# Side-chain replacements in an antibody Fv directed at a DUF2442 protein

The target is a small bacterial protein containing a DUF2442 domain. The site is formed mostly by loops, with neighboring strand and helix residues, and mixes nonpolar patches with acidic side chains. All structures and binding effects described here are computed, and none has been measured.

Target sequence: MIPKVIEIKPLEGYRLWLRFHDGTSGTVDLSAELWGPMFEPLKDKNLFAQATIDPELETVTWPNGADLAPEFLYQQTVQS

Starting Fv: VH: EVQLVESGGGLVQPGGSLRLSCAASGFTSDVFLMHWVRQAPGKGLEWVASILPNYGIKYYADSVKGRFTISADTSKNTAYLQMNSLRAEDTAVYYCARQSLDIEELYIKRKLYWGQGTLVTVSS VL: DIQMTQSPSSLSASVGDRVTITCRASQSIRRGVAWYQQKPGKAPKLLIYSTSKLESGVPSRFSGSRSGTDFTLTISSLQPEDFATYYCQQRGRNSPELTFGQGTKVEIK

The predicted pose of the binder on its target:
């Protein structure tokens, strides 16, 4: 079963607060994930703060089209 | 009323340069992608480059890297494509296209708003 | 990155015919596909977004569907204004690249 992100709040320090379909919620620190062509630009804090939910993919996306696997985000959230 | 108007196309010799402009009007979002897409005569659509204007983040097709530079002047609502070292295979109609990503304004369908195109002919 | 292979490259049809155009993604993708119509000398016009959703003002004879990696545009009863070239479109993985199929030209028989 693929987790679904239903709520997002961008936080300082390259962190996101997320809530999932099953009520699970928590904070994910993405500072170590900002590498490669799609994620390196997200080191710009103003661009990082534009994170939103893609309703089709039901996960986090950014204006340049970067997105993250909802399974990864879920795993990071339950570990927080 | 939203509008995109390309300009700057023309006839140029191989190895030459041209600068294309794409003037936008009527748009309200400042979080968006601007794309250049070209179409050679009788051929399909080919993506060339993209920019997030308010962040200066740029992307290029492999076929144009090192020769073309996309840029924007946000104070003029205008995107540019500087084309250097032009080749015959660069001959095409060049379209600019705007893609808003602001879900709060229901742009989630990733609709492209297109200009009318400007013709670039690279010929001896 | 993801390639979209469109078939057929051209077809001839009569007014009233059912027309089917297929676009195959090179990989399994979660994102939807957009379909565009283009007439000579004009910019592409959006018909279908998110695989099956009809753009406002587009006639209901246009529909889109998916089976695995195959995406289909269907025109249920071809009209004279539908003679055009059709493109499927998807986004790249490593950039906001717009990935188009090579196009399908629909011609009058």
């Amino acid at each position: 079963m693929i987790p679904k992100v239903i709520e997002i709040k961008p936080l300082e320090g390259y962190r996101l607060w997320l809530r999932f379909h099953d009520g699970t919620s928590g904070t994910v620190d993405l500072s170590a994930e900002l590498w490669g062509p799609m994620f390196e630009p997200l080191k710009d804090k103003n661009l990082f703060a534009q994170a939103t939910i893609d309703p089709e993919l039901e996960t986090v996306t950014w204006p340049n089209g970067a997105d993250l696997a909802p399974e990864f985000l879920y795993q990071q959230t339950v570990q927080s | 009323e939203v509008q995109l108007v390309e300009s700057g196309g023309g006839l140029v010799q191989p190895g030459g340069s041209l600068r294309l402009s794409c003037a936008a009007s009527g748009f309200t979002s400042d979080v968006f992608l601007m794309h250049w897409v070209r179409q050679a005569p009788g051929k399909g659509l080919e993506w060339v480059a993209s920019i997030l204007p308010n962040y200066g983040i740029k992307y290029y097709a492999d076929s144009v890297k090192g020769r073309f530079t996309i840029s924007a002047d946000t104070s003029k609502n205008t995107a540019y494509l500087q084309m250097n070292s032009l080749r015959a295979e660069d001959t095409a109609v060049y379209y600019c296209a705007r893609q808003s990503l602001d879900i709060e304004e229901l742009y989630i369908k990733r609709k492209l708003y297109w200009g009318q195109g400007t013709l670039v002919t690279v010929s001896s | 990155d993801i390639q979209m292979t469109q078939s057929p490259s051209s077809l001839s049809a009569s007014v009233g015919d059912r027309v089917t155009i297929t676009c195959r993604a090179s990989q399994s993708i979660r994102r939807g596909v957009a379909w565009y119509q283009q007439k000579p000398g004009k910019a592409p016009k959006l018909l279908i977004y998110s695989t099956s959703k009809l753009e406002s003002g587009v006639p209901s004879r246009f529909s889109g569907s998916r089976s695995g990696t195959d995406f289909t545009l269907t025109i249920s009863s071809l009209q004279p204004e539908d003679f055009a070239t059709y493109y499927c479109q998807q986004r790249g993985r490593n950039s906001p690249e717009l990935t188009f199929g090579q196009g399908t030209k629909v011609e009058i028989k």

Numbering is sequential along each chain rather than following an antibody scheme. Binder residues are marked VH or VL, and all others belong to the target.

In the starting model, VH CDR-H2 lies against target Pro41, Asn46, Leu47, Pro63 and Asn64. VH Arg110 forms a salt bridge with Asp54, while VL Arg31 and VL Arg91 pair with Asp67. Each variant is made from, and compared with, the best design so far, called the template.

## 1. VL Pro96Phe

VL Pro96Phe is strongly disfavored by the calculation. The CDR-L3 proline only grazes target Met38 and Asn64, and the variant cannot be placed reliably on the target. Proline may matter more for shaping the loop than for contact, or phenylalanine may be too bulky.

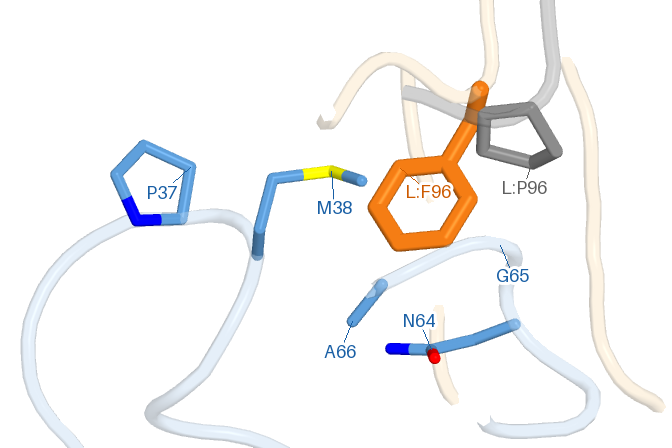
VL Pro96Phe near target Met38 and Asn64, with the old side chain in gray, the new one in orange and target residues in blue. Here and below, any dashes link polar atoms that lie close in one sampled model; the text goes by what most predictions agree on, which may be fewer bonds.

## 2. VH Tyr55Ile

With VH Tyr55Ile, predicted binding is greatly reduced. The CDR-H2 tyrosine rests against target Asn46 and Leu47, whereas the variant has no dependable binding mode. A shorter, branched side chain probably cannot cover this helical patch as a flat ring does.

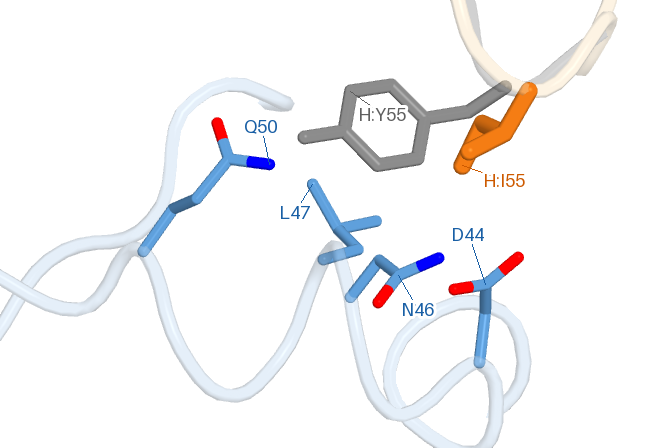
VH Tyr55Ile beside target Asn46 and Leu47.

## 3. VH Leu52Pro

The modelled interface deteriorates sharply with VH Leu52Pro. Leucine in CDR-H2 makes nonpolar contact with target Leu47 and Pro63. The variant's placement is uncertain, but proline would shorten the side chain's reach and could distort the backbone.

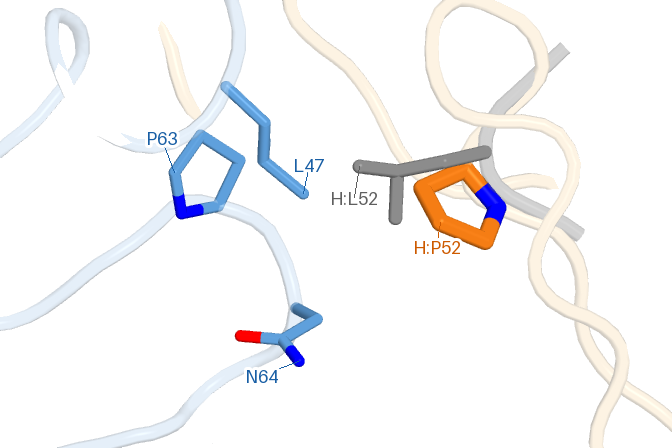
VH Leu52Pro laid onto the template's pose, with target Leu47, Pro63 and Asn64.

## 4. VL Arg91Asn

VL Arg91Asn is predicted to diminish binding. The CDR-L3 arginine pairs with target Asp67 and lies against Gly65, hydrogen bonding to its backbone. No trustworthy complex emerges for the variant, plausibly because asparagine lacks both the charge and the length for this role.

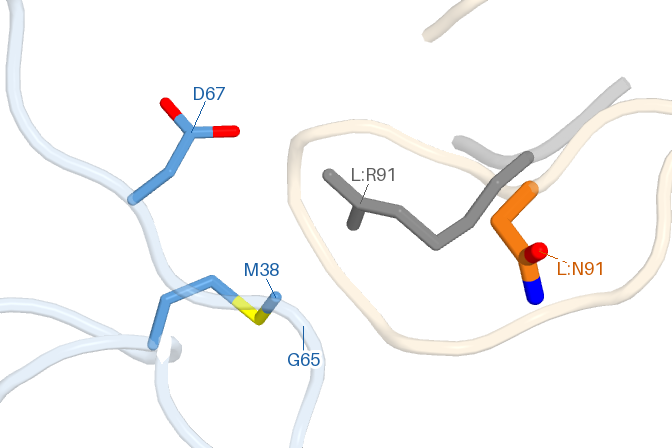
VL Arg91Asn with target Met38, Gly65 and Asp67.

## 5. VH Leu52Phe

The calculation strongly disfavors VH Leu52Phe. Leucine's fit against target Leu47 and Pro63 again gives way to an uncertain pose. Since phenylalanine is also hydrophobic, the position appears sensitive to size and shape.

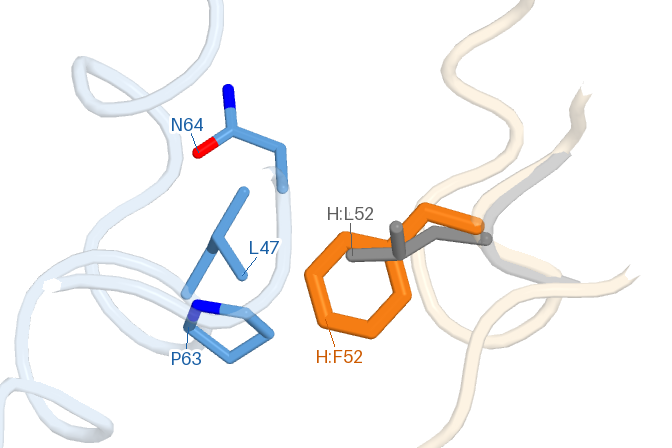
VH Leu52Phe superimposed on the template's pose, near target Leu47, Pro63 and Asn64.

## 6. VH Asp30Ser

VH Asp30Ser improves predicted binding, and this variant becomes the template. Neither residue at this CDR-H1 position touches the target consistently, so direct contacts do not explain the gain. Elsewhere, VH Arg110 acquires a hydrogen bond to Thr61, and VL Arg91 gains a salt bridge with Asp54 while losing its packing against Gly65. Removing a negative charge may ease the approach to an acidic target.

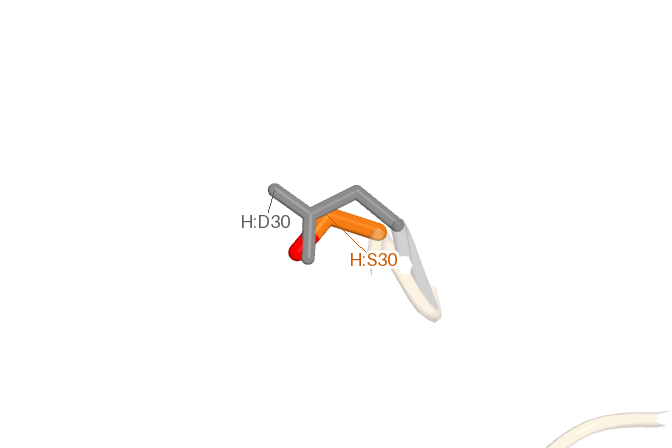
VH Asp30Ser, with no target residue near enough to be drawn.

## 7. VL Ser95Leu

Predicted binding is reduced by VL Ser95Leu. The CDR-L3 serine brushes target Met38, and leucine makes only glancing contact with Pro37 and Met38. VH Tyr107 settles against Pro55, but the links from VH Arg110 to Thr61 and from VL Arg91 to Asp54 disappear. These polar losses may outweigh the added nonpolar contact.

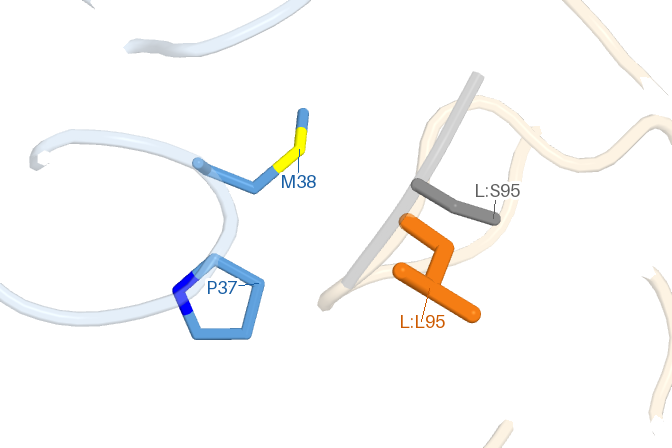
VL Ser95Leu next to target Pro37 and Met38.

## 8. VH Leu106Gln

VH Leu106Gln is predicted to boost binding greatly and is carried forward. The CDR-H3 leucine has no persistent contact with the target. Glutamine lies against Ile8 and hydrogen bonds to its backbone, while its own main chain bonds to that of Ile53. The amide offers polar groups that leucine lacks, and it probably helps anchor the loop along the target's strands.

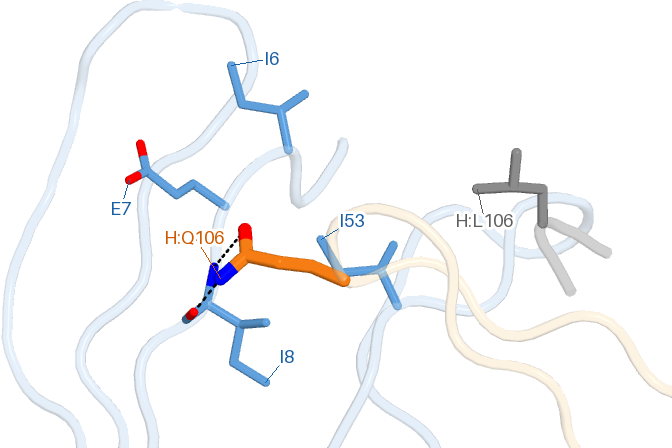
VH Leu106Gln with target Ile6, Glu7, Ile8 and Ile53, the earlier binder laid onto the new pose.

## 9. VL Arg30Asn

VL Arg30Asn is disfavored by the calculation. In the current template, this CDR-L1 arginine forms a salt bridge with target Glu71, whereas asparagine merely skims Leu57. Lost charge and reach are the likely cost.

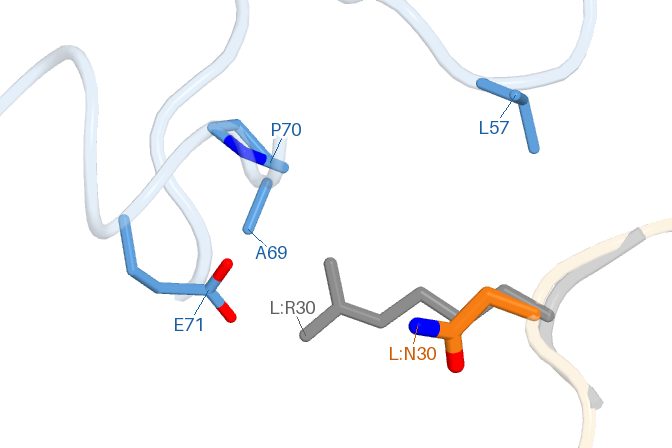
VL Arg30Asn near target Leu57, Pro70 and Glu71.

## 10. VH Leu101Tyr

The modelled interface improves with VH Leu101Tyr, which joins the template. Leucine in CDR-H3 contacts only target Pro63. Tyrosine keeps that contact, extends over Thr52 and Trp62, and hydrogen bonds to the backbones of Gln50 and Thr61. A ring tipped with a hydroxyl seems well suited to a surface offering both packing and exposed backbone groups. In addition, VH Leu33 now meets Asn64, VH Ile108 meets Thr52, and the VH Gln106 backbone hydrogen bonds to Thr52.

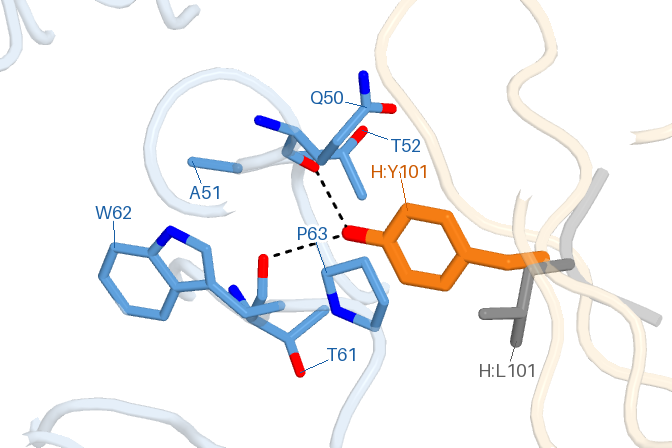
VH Leu101Tyr among target Gln50, Thr52, Thr61, Trp62 and Pro63.

## 11. VL Arg30Met

VL Arg30Met reduces predicted binding. Arginine now rests on target Pro70, and methionine contacts Ile2 instead. VH Tyr55 gains contact with Asp44, but VL Arg31 loses its hydrogen bond to the Gly65 backbone. A long side chain without charge appears insufficient here.

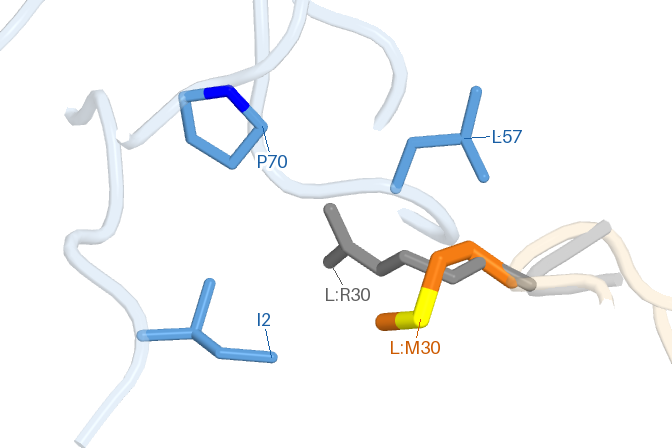
VL Arg30Met with target Ile2, Leu57 and Pro70.

## 12. VH Tyr107Gly

Predicted binding is essentially unchanged by VH Tyr107Gly, and the template keeps tyrosine. The CDR-H3 ring lies on target Ile53 and Pro55, which glycine scarcely reaches. VH Ile103 also loses contact with Thr52, and VH Gln106 loses its packing and hydrogen bond with Ile8. These losses do not explain the neutral outcome, and they caution against crediting the benefit of VH Gln106 to Ile8 alone.

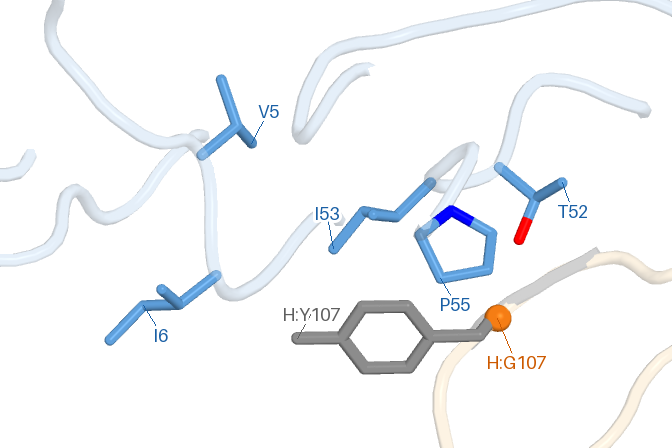
VH Tyr107Gly beside target Thr52, Ile53 and Pro55.

## 13. VL Pro96Phe

Repeated on the current template, VL Pro96Phe again greatly reduces predicted binding. This time contacts can be assigned: phenylalanine presses against target Met38, replacing proline's light touch on Met38 and Asn64. VH Tyr59 loses its hydrogen bond to the Pro37 backbone, suggesting that the new ring disturbs the neighboring VH contact.

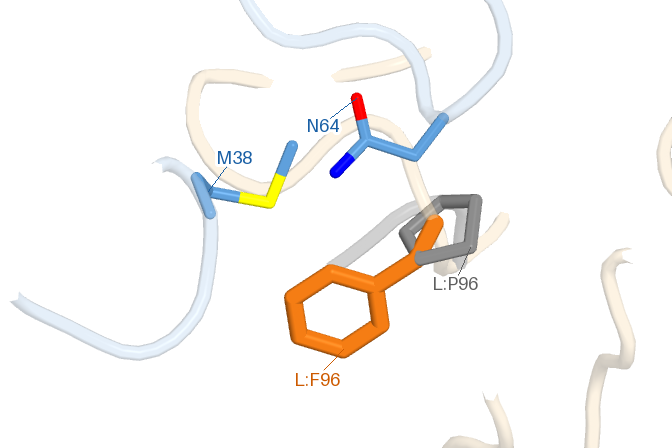
VL Pro96Phe with target Met38 and Asn64.

## 14. VL Arg31Tyr

With VL Arg31Tyr, the modelled interface deteriorates. Both residues at this CDR-L1 position contact target Leu57. However, the salt bridge with Asp67 becomes a hydrogen bond, and the bond to the Gly65 backbone is lost. Renewed packing of VL Arg91 against Gly65 does not compensate, which suggests that Asp67 is better served by a positive partner.

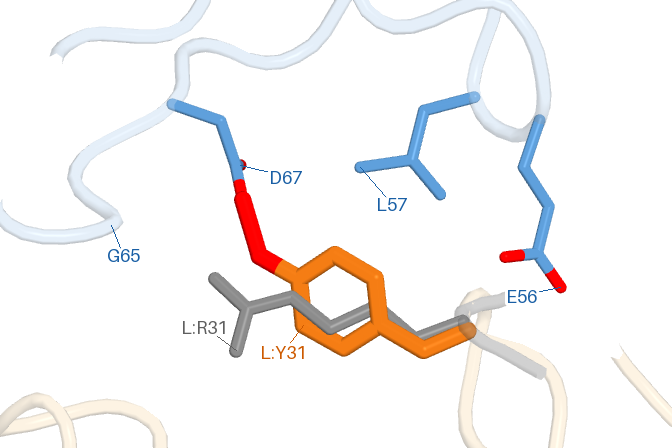
VL Arg31Tyr near target Leu57, Gly65 and Asp67.

## 15. VL Arg30Val

VL Arg30Val is predicted to diminish binding. Valine sits against target Leu57 instead of Pro70, and VH Ile103 loses contact with Thr52. As with asparagine and methionine, the missing positive charge is a plausible cause.

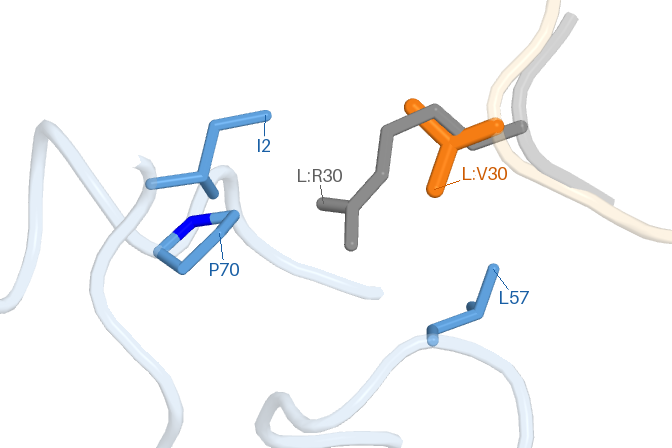
VL Arg30Val alongside target Ile2, Leu57 and Pro70.

## 16. VH Tyr55Phe

VH Tyr55Phe leaves predicted binding about the same and is not adopted. Phenylalanine covers target Asn46 and Leu47 as tyrosine does. Taken with the large penalty for isoleucine, this implies that the ring matters and the hydroxyl is dispensable.

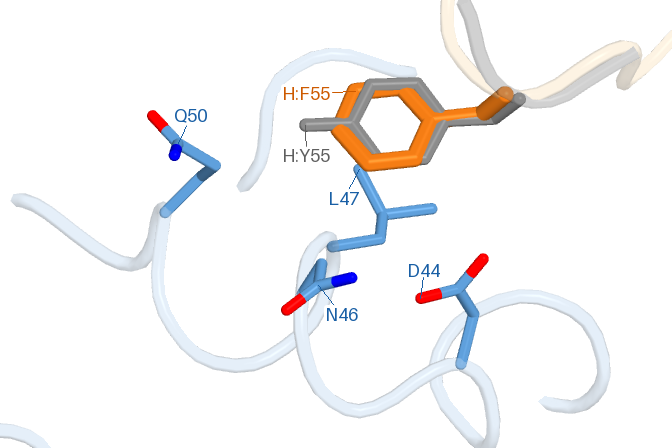
VH Tyr55Phe beside target Asn46 and Leu47.

## The resulting design

The best design combines VH Asp30Ser, VH Leu101Tyr and VH Leu106Gln with an unaltered VL. Its predicted binding is greatly improved over the starting Fv, and its interface is modelled with confidence.

Final Fv: VH: EVQLVESGGGLVQPGGSLRLSCAASGFTSSVFLMHWVRQAPGKGLEWVASILPNYGIKYYADSVKGRFTISADTSKNTAYLQMNSLRAEDTAVYYCARQSYDIEEQYIKRKLYWGQGTLVTVSS VL: DIQMTQSPSSLSASVGDRVTITCRASQSIRRGVAWYQQKPGKAPKLLIYSTSKLESGVPSRFSGSRSGTDFTLTISSLQPEDFATYYCQQRGRNSPELTFGQGTKVEIK

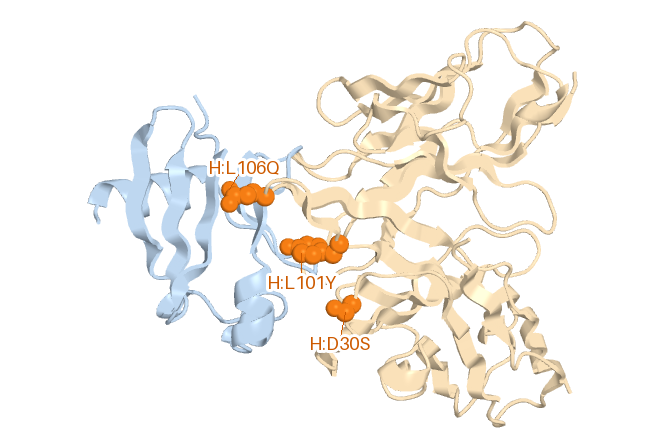
The final complex, with the target in pale blue, the binder in pale orange and the side chains that differ from the start as orange spheres.

## What the predictions favor against this target

The predictions favor a CDR-H3 that hydrogen bonds to the target's backbone. Glutamine at VH 106, beside Ile8 and Ile53, and tyrosine at VH 101, reaching Gln50 and Thr61, both outperform leucine. The ring at VH 107 appears optional. In CDR-H2, the preference is for leucine at VH 52 against Leu47 and Pro63, and for an aromatic ring at VH 55 over Asn46 and Leu47.

Positive charge is favored around the target's acidic residues. VL Arg31 pairs with Asp67, while VL Arg91 and VH Arg110 pair with Asp54, although no variant tests VH Arg110. Arginine is also preferred at VL 30 despite its shifting contacts, and serine is preferred to aspartate at VH 30.

The calculations argue against neutral substitutes for these VL arginines, proline or phenylalanine at VH 52, and isoleucine at VH 55. They also disfavor leucine at VL 95 and phenylalanine at VL 96, where extra hydrophobic bulk near target Met38 coincides with the loss of polar contacts elsewhere.